Antibody recognition of a GNAT family N-acetyltransferase

The target was a GNAT family N-acetyltransferase from Mycobacteriales, with the sequence: MEAVEINAGAWYLRALRDDDRVTDRPALALAGVTDPDYVRACERGWDDETRFTWAVCEPTTGEMLAEIAIEPLGDEGEACLTGYAREGYDEPLAAARPVVRRFAEGALGYTIVG

Its site combined a largely hydrophobic patch, formed by the N-terminus and the end of a helix, with several acidic side chains and exposed backbone groups.

The starting antibody Fv had the sequences: VH: QVQLVQSGAEVKKPGASVKVSCKAFGYTLTSYLTHWVRQAPGQGLEWVGWIKMNRGHTRYAQKFQGRVTMTRDTSISTAYMELSRLRSDDTAVYYCARPGDSRNRNIFHYWGQGTMVTVSS VL: DIQMTQSPSSVSASVGDRVTIACQASQSIYFFVNWYQQRPGKAPQLLIYKASNLASGVPSRFSGSGSGTDFTLTINSLQPEDFATYYCQQSFEDPKTFGGGTKLEIK

Co-folded model of the target and the binder:
Amino acid sequence: MEAVEINAGAWYLRALRDDDRVTDRPALALAGVTDPDYVRACERGWDDETRFTWAVCEPTTGEMLAEIAIEPLGDEGEACLTGYAREGYDEPLAAARPVVRRFAEGALGYTIVG
Amino acid sequence: QVQLVQSGAEVKKPGASVKVSCKAFGYTLTSYLTHWVRQAPGQGLEWVGWIKMNRGHTRYAQKFQGRVTMTRDTSISTAYMELSRLRSDDTAVYYCARPGDSRNRNIFHYWGQGTMVTVSS
Amino acid sequence: DIQMTQSPSSVSASVGDRVTIACQASQSIYFFVNWYQQRPGKAPQLLIYKASNLASGVPSRFSGSGSGTDFTLTINSLQPEDFATYYCQQSFEDPKTFGGGTKLEIK
Repeated sequence: MEAVEINAGAWYLRALRDDDRVTDRPALALAGVTDPDYVRACERGWDDETRFTWAVCEPTTGEMLAEIAIEPLGDEGEACLTGYAREGYDEPLAAARPVVRRFAEGALGYTIVG
Repeated sequence: QVQLVQSGAEVKKPGASVKVSCKAFGYTLTSYLTHWVRQAPGQGLEWVGWIKMNRGHTRYAQKFQGRVTMTRDTSISTAYMELSRLRSDDTAVYYCARPGDSRNRNIFHYWGQGTMVTVSS
Repeated sequence: DIQMTQSPSSVSASVGDRVTIACQASQSIYFFVNWYQQRPGKAPQLLIYKASNLASGVPSRFSGSGSGTDFTLTINSLQPEDFATYYCQQSFEDPKTFGGGTKLEIK
């Protein structure tokens, strides 16, 4: 499916990007994610519906402050939420959690475990 | 050749309860939602809720909270919806609906034939 | 709850006409809209899912478009069997909600 952009209070959630206008690689590197194919793998996860991930962004700058994901767990219609924030940005991640949970349960029909 | 077959029409008095069944044939998915939707005579469609067949988790529209109970028996591929404390405005055709695949759990691909529930004094 | 506003409530058209039915959501539902056809005395049948995907066995004269809050169902070259009521439905969040319906009458 195409990635969906979601708002979480003052923050917005978008697919990870690595293009001429926006690149999340610097933010990913700060979190220890250095694989040059990571953004492309996230795009494939949306396309294949095997992993649904977002950059949690500052709405004015578009800067990625955290990452949050829905991780499907086999065929049983269960998933978990995973995520991390850059140092000092726990609030954006905490704001994103309940919104992403509602999306997983409401739009995708998963039961969130853990 | 998926088919959803529902129980027959019911006539009830106000204050009674009704239990409608929905049995699936040719349907092999075990981790899916069975949705219930009703339609009053001459009116539109109204979602009642869903049940997950594998673990029995439920979600109900707020208007039905406390009056509706959804259950299932996976051994016979059957979902149930029970509505209690019936009122005349509960008169409707009640449909069950199921998704066509695990990626589209909230899309009503298959529908039962409907069960008319009439509530009258 | 997300309200789905459907228009028109009814439309009369001739065989061969192009008919467009609109559906508006009270908030963004992205592409999580589905369309159903209900013939008199029958259960609804899925036509379009996730805004633009044609359900299996549905004639190609049916198409869906839109995103965000504004969606359309289009029937090109209307046929006599298309006499029915059409409903949009949001599947973005619970409770799932339907539009009020559009009754299509063939002249």

Numbering ran sequentially along each chain. Antibody residues are marked VH or VL below, and unmarked residues belong to the target. Each mutant was compared with the template, the best design up to that point. The structures and all changes in binding were computed by a predictive model, not measured.

1. VL Y30H/K96L was predicted to weaken binding severely. VL Tyr30 had rested against Val4, Glu5 and Ile6 and hydrogen-bonded to the Glu5 backbone, while VL Lys96 had bonded to the backbone of Gly106. The mutant could not be placed reliably on the target, and the loss could not be assigned to either mutation.

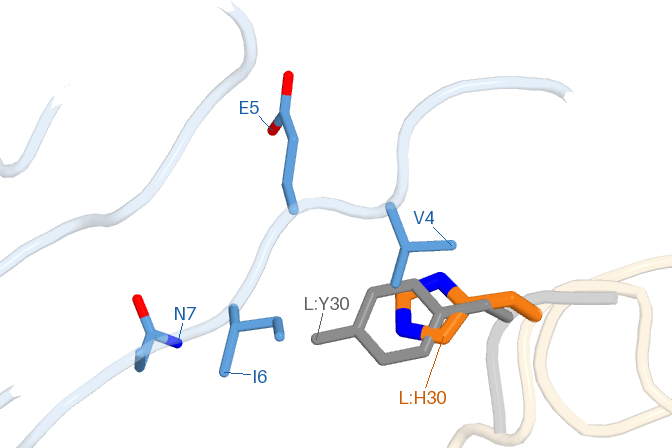
VL Y30H beside Val4, Glu5, Ile6 and Asn7, with the old side chain gray, the new one orange and target residues blue. The close-ups each come from a single predicted structure, whose polar contacts are dashed; the discussion ignores those that don't recur across predictions.

2. VH H57Y together with VL D94Y was predicted to strengthen binding, and this mutant became the template. VH His57 had only grazed Thr111, whereas tyrosine lay against Thr111 and Glu78 and hydrogen-bonded to the latter. VL Asp94 had made no lasting contact, but its replacement covered Glu105 and Gly106 and bonded to the Glu105 backbone. Greater reach and one less negative charge probably suited this acidic surface, although the contributions were not separated.

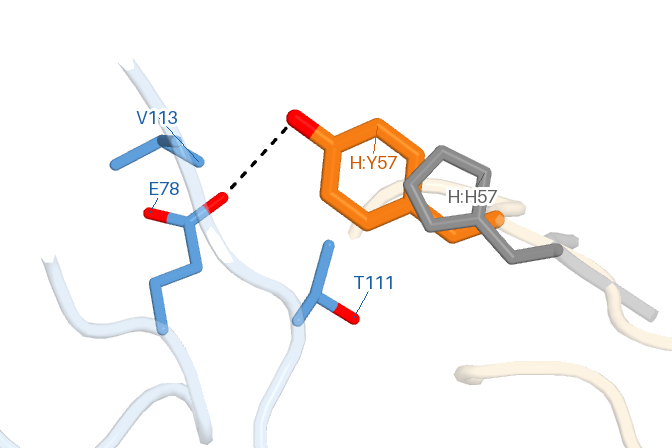
VH H57Y with Glu78, Thr111 and Val113.

3. VL F92W left predicted binding essentially unchanged. The larger ring added contacts with Val4 and Ile6 to those with Phe103 and Ala107, and the main-chain hydrogen bond to Ala107 persisted. Phenylalanine apparently supplied enough hydrophobic surface already, and it was retained.

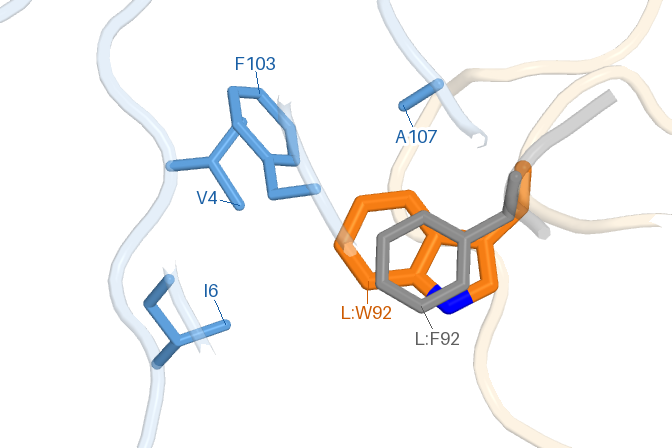
VL F92W among Val4, Ile6, Phe103 and Ala107.

4. Weaker binding was predicted for VL F31T. Phenylalanine had covered Met1 and Val4, but threonine made no stable contact, and the salt bridge from VL Lys50 to Glu49 also disappeared. The small polar side chain was probably too short to reach the hydrophobic N-terminus.

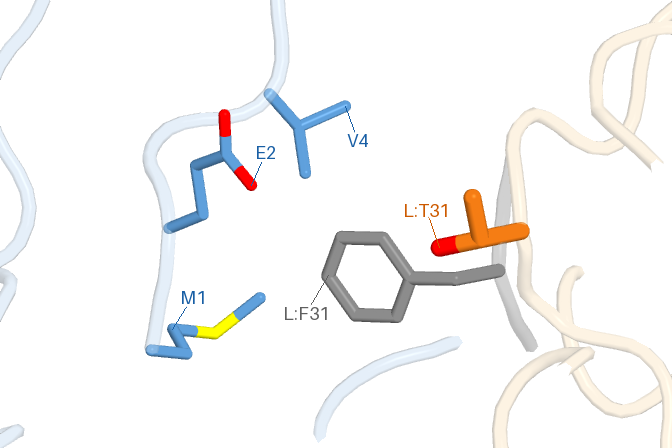
VL F31T near Met1, Glu2 and Val4.

5. VL K96F had no appreciable effect on predicted binding and was not kept. Packing against Gly106 replaced the hydrogen bond to its backbone. VL Glu93 gained a salt bridge to Arg102, while VL Lys50 lost its bridge and VL Phe32 lost contact with Val4. Lysine thus seemed dispensable, which cast suspicion on VL Y30H in mutant 1 without isolating it.

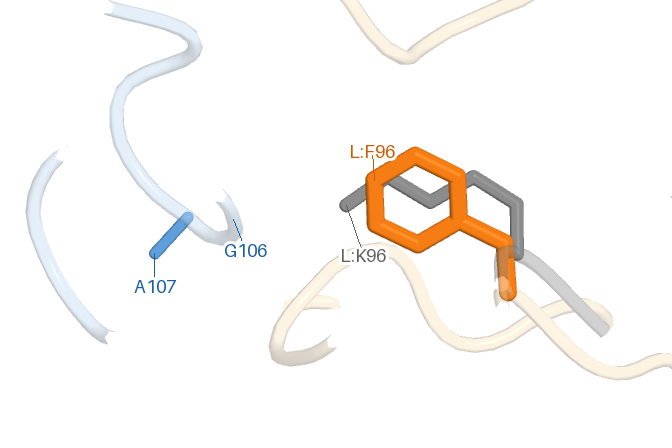
VL K96F beside Gly106 and Ala107.

6. VH R59G was predicted neither to strengthen nor to weaken binding, and the template stood. The salt bridge to Glu105 vanished, along with some contacts elsewhere, while VH Asn106 gained a bond to the Glu105 backbone. The ion pair may have been worth little, as is common where water competes for the charges.

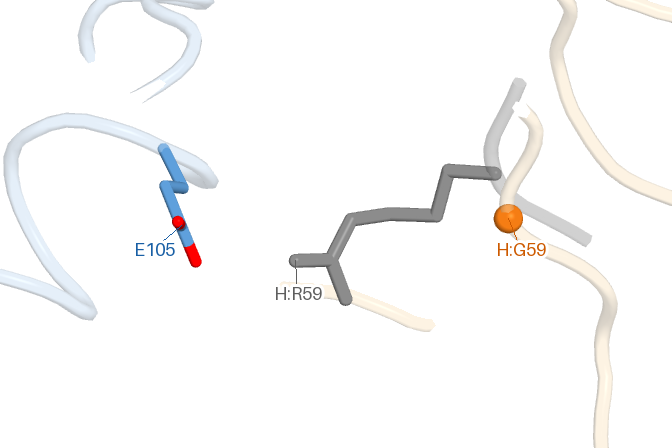
VH R59G opposite Glu105.

7. For VL F32L, the model predicted much weaker binding. Phenylalanine had touched Met1, Val4, Phe103 and Ala107, spanning the N-terminus and the helix, whereas leucine merely brushed the last two. VL Phe92 also lost its packing against Ala107, and VH Arg103 its bond to the Asp48 backbone. The patch appeared to need the breadth of a ring as well as hydrophobicity.

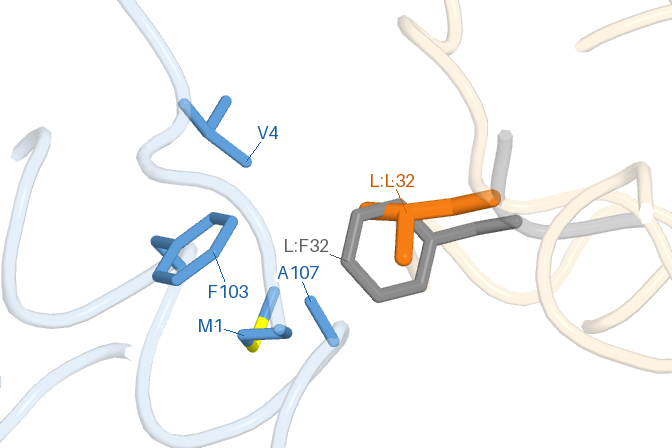
VL F32L among Met1, Val4, Phe103 and Ala107.

8. VH K52N was predicted to strengthen binding and was carried into the template. Lysine had hydrogen-bonded to Thr111 and the Gly77 backbone. Asparagine bonded instead to the Glu76 backbone, and VH Tyr32 came into contact with Asp75, Glu76 and Gly77. The shorter side chain may have let this loop settle closer, outweighing the loss of a positive charge.

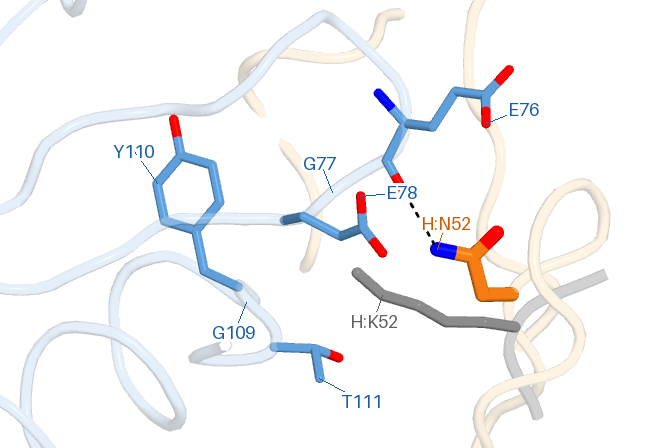
VH K52N with Glu76 to Glu78 and Gly109 to Thr111.

9. With VL Y94K, predicted binding weakened. Lysine scarcely reached Gly106 and reproduced neither the tyrosine's packing nor its bond to the Glu105 backbone. Ring and hydroxyl seemed more useful here than a charge complementary to Glu105.

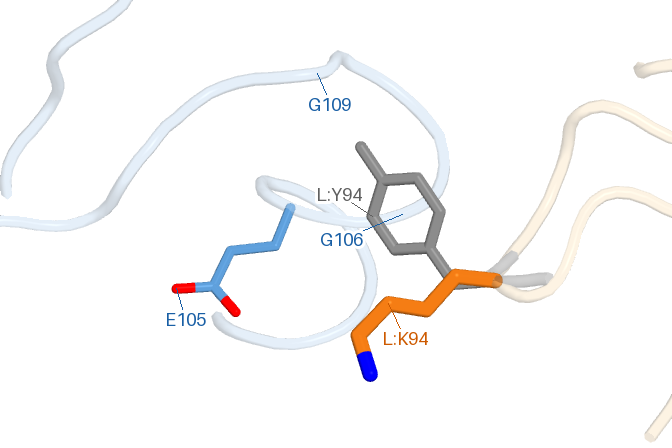
VL Y94K near Glu105, Gly106 and Gly109.

10. VH N52D made little difference to predicted binding, so asparagine stayed. Aspartate lost the backbone hydrogen bond and only skimmed Glu76, while VH Tyr32 and VH Asn54 gave up some packing on the loop. The advantage over lysine therefore probably lay in small size more than in that bond.

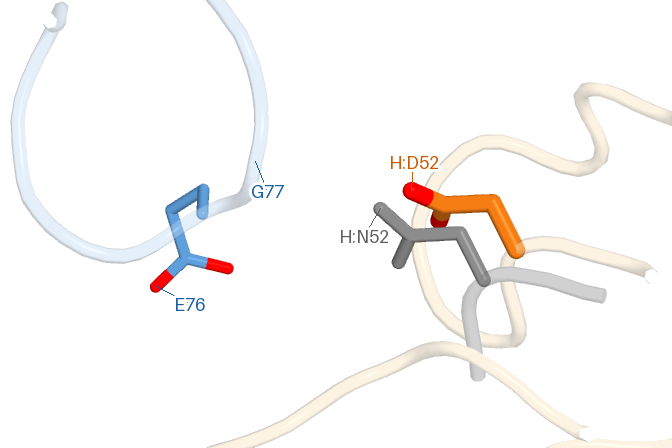
VH N52D beside Glu76 and Gly77.

11. The double mutant VH N52K/S102P was predicted to weaken binding. Lysine exchanged the Glu76 bond for bonds to Thr111 and the backbones of Gly77 and Gly109, and neighbouring contacts with the acidic loop receded. Neither serine nor proline at VH position 102 engaged the target steadily. Mutant 8 made lysine the likelier cause, despite its additional hydrogen bonds.

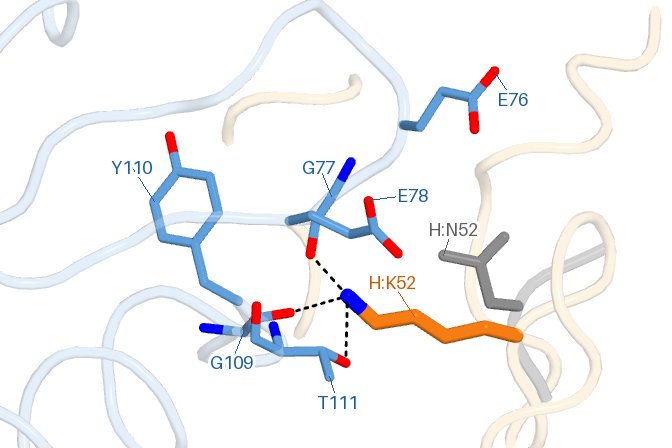
VH N52K with Glu76 to Glu78 and Gly109 to Thr111.

12. VL F31I weakened binding in the prediction. The ring had lain against Met1, Glu2 and Val4 in this template, and isoleucine held none of those contacts. Since polar threonine and nonpolar isoleucine both fell short, reach and shape appeared to matter more than hydrophobicity alone.

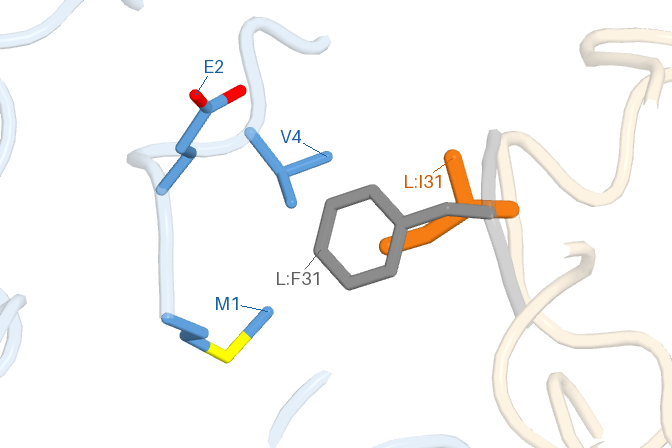
VL F31I near Met1, Glu2 and Val4.

13. Predicted binding was about the same with VH R105L, which was not adopted. Leucine lost the contact with Leu108, including the backbone hydrogen bond, but still lay against Gly109 and Tyr110. The aliphatic part of arginine may have provided most of what this template needed there.

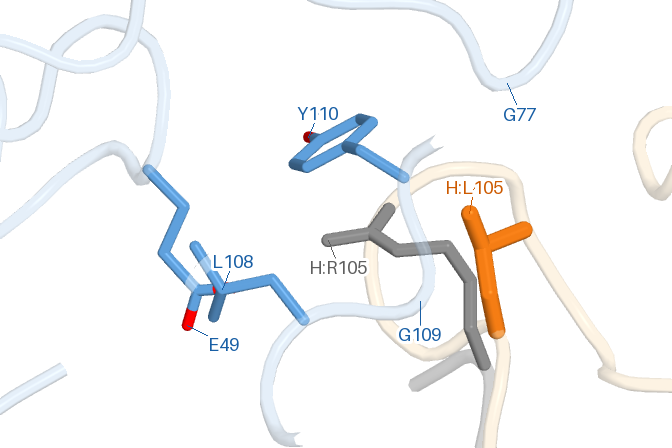
VH R105L with Leu108, Gly109 and Tyr110.

14. VH N52D/S102P produced no clear change in predicted binding and was set aside. Aspartate again made only marginal contact with Glu76, and proline had no steady partner. VH Tyr32 left the loop, while VH Ser31 and VH Asn54 gained hydrogen bonds to Glu76. This mutant differed from mutant 11 only at VH position 52, which further implicated lysine in that loss.

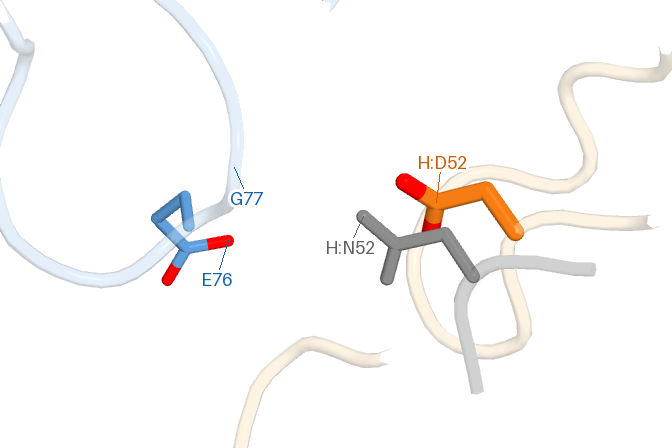
VH N52D next to Glu76 and Gly77.

15. VL K50N was neutral for predicted binding, and the template was retained. The salt bridge to Glu49 was lost with no compensating contact, suggesting that this ion pair contributed little.

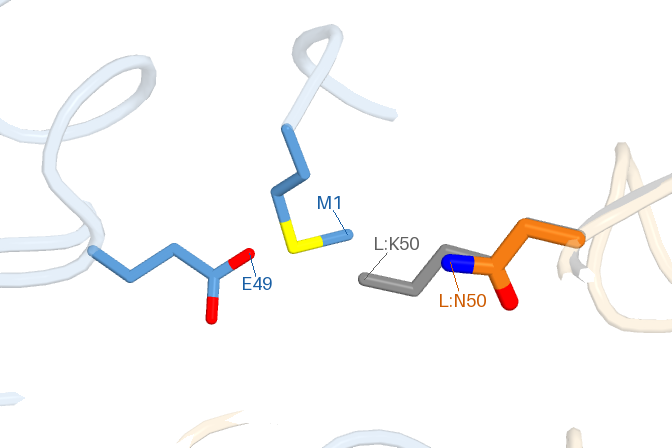
VL K50N near Met1 and Glu49.

16. Stronger binding was predicted for VH Y32A, which became the template. Tyrosine had stretched across Asp75, Glu76 and Gly77, whereas alanine touched only Glu76. Some packing was lost elsewhere, but new salt bridges joined VH Arg55 to Asp75 and VH Arg105 to Glu76. Removing the ring may have given the arginines access to these carboxylates.

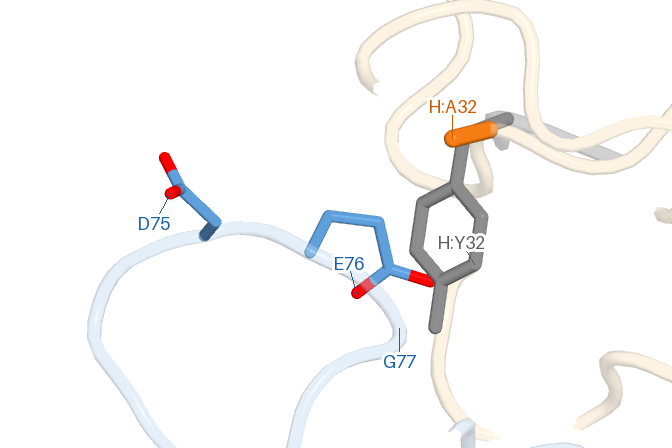
VH Y32A beside Asp75, Glu76 and Gly77.

Mutant 16 was the best design overall. It carried VH Y32A/K52N/H57Y and VL D94Y, had a confidently modelled interface, and was predicted to bind far more strongly than the starting Fv.

Its sequences were: VH: QVQLVQSGAEVKKPGASVKVSCKAFGYTLTSALTHWVRQAPGQGLEWVGWINMNRGYTRYAQKFQGRVTMTRDTSISTAYMELSRLRSDDTAVYYCARPGDSRNRNIFHYWGQGTMVTVSS VL: DIQMTQSPSSVSASVGDRVTIACQASQSIYFFVNWYQQRPGKAPQLLIYKASNLASGVPSRFSGSGSGTDFTLTINSLQPEDFATYYCQQSFEYPKTFGGGTKLEIK

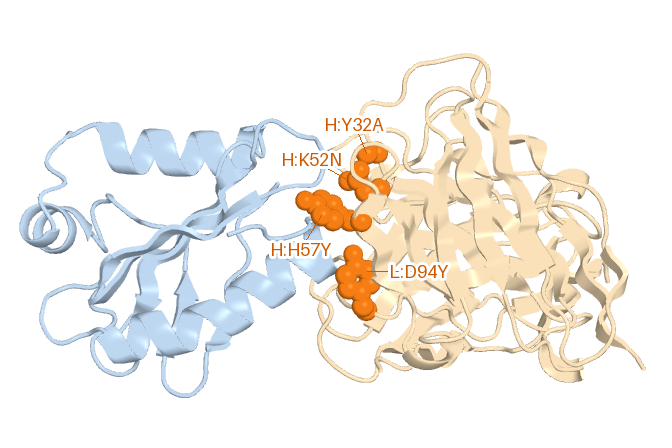
The final complex, with the target pale blue, the antibody pale orange and side chains that differ from the start as orange spheres.

Taken together, the predictions favored aromatic side chains over the target's N-terminus and helix end. VL Phe32 and VL Phe31 carried this part of the interface, VL Tyr30 probably assisted, and VL position 92 accepted phenylalanine or tryptophan. Tyrosine was favored at VL position 94, where it both packed and hydrogen-bonded. VH Tyr57 did the same at Glu78, although it was never tested alone.

At the acidic loop from Asp75 to Glu78, the predictions favored small residues, alanine at VH position 32 and asparagine or aspartate at VH position 52, with VH Arg55 and VH Arg105 reaching the carboxylates in the final model. The charges at VH position 59 and VL positions 50 and 96 were individually dispensable. The changes to avoid were nonaromatic replacements at VL positions 31, 32 and 94, and long or bulky side chains at VH positions 32 and 52, even when they offered more contacts.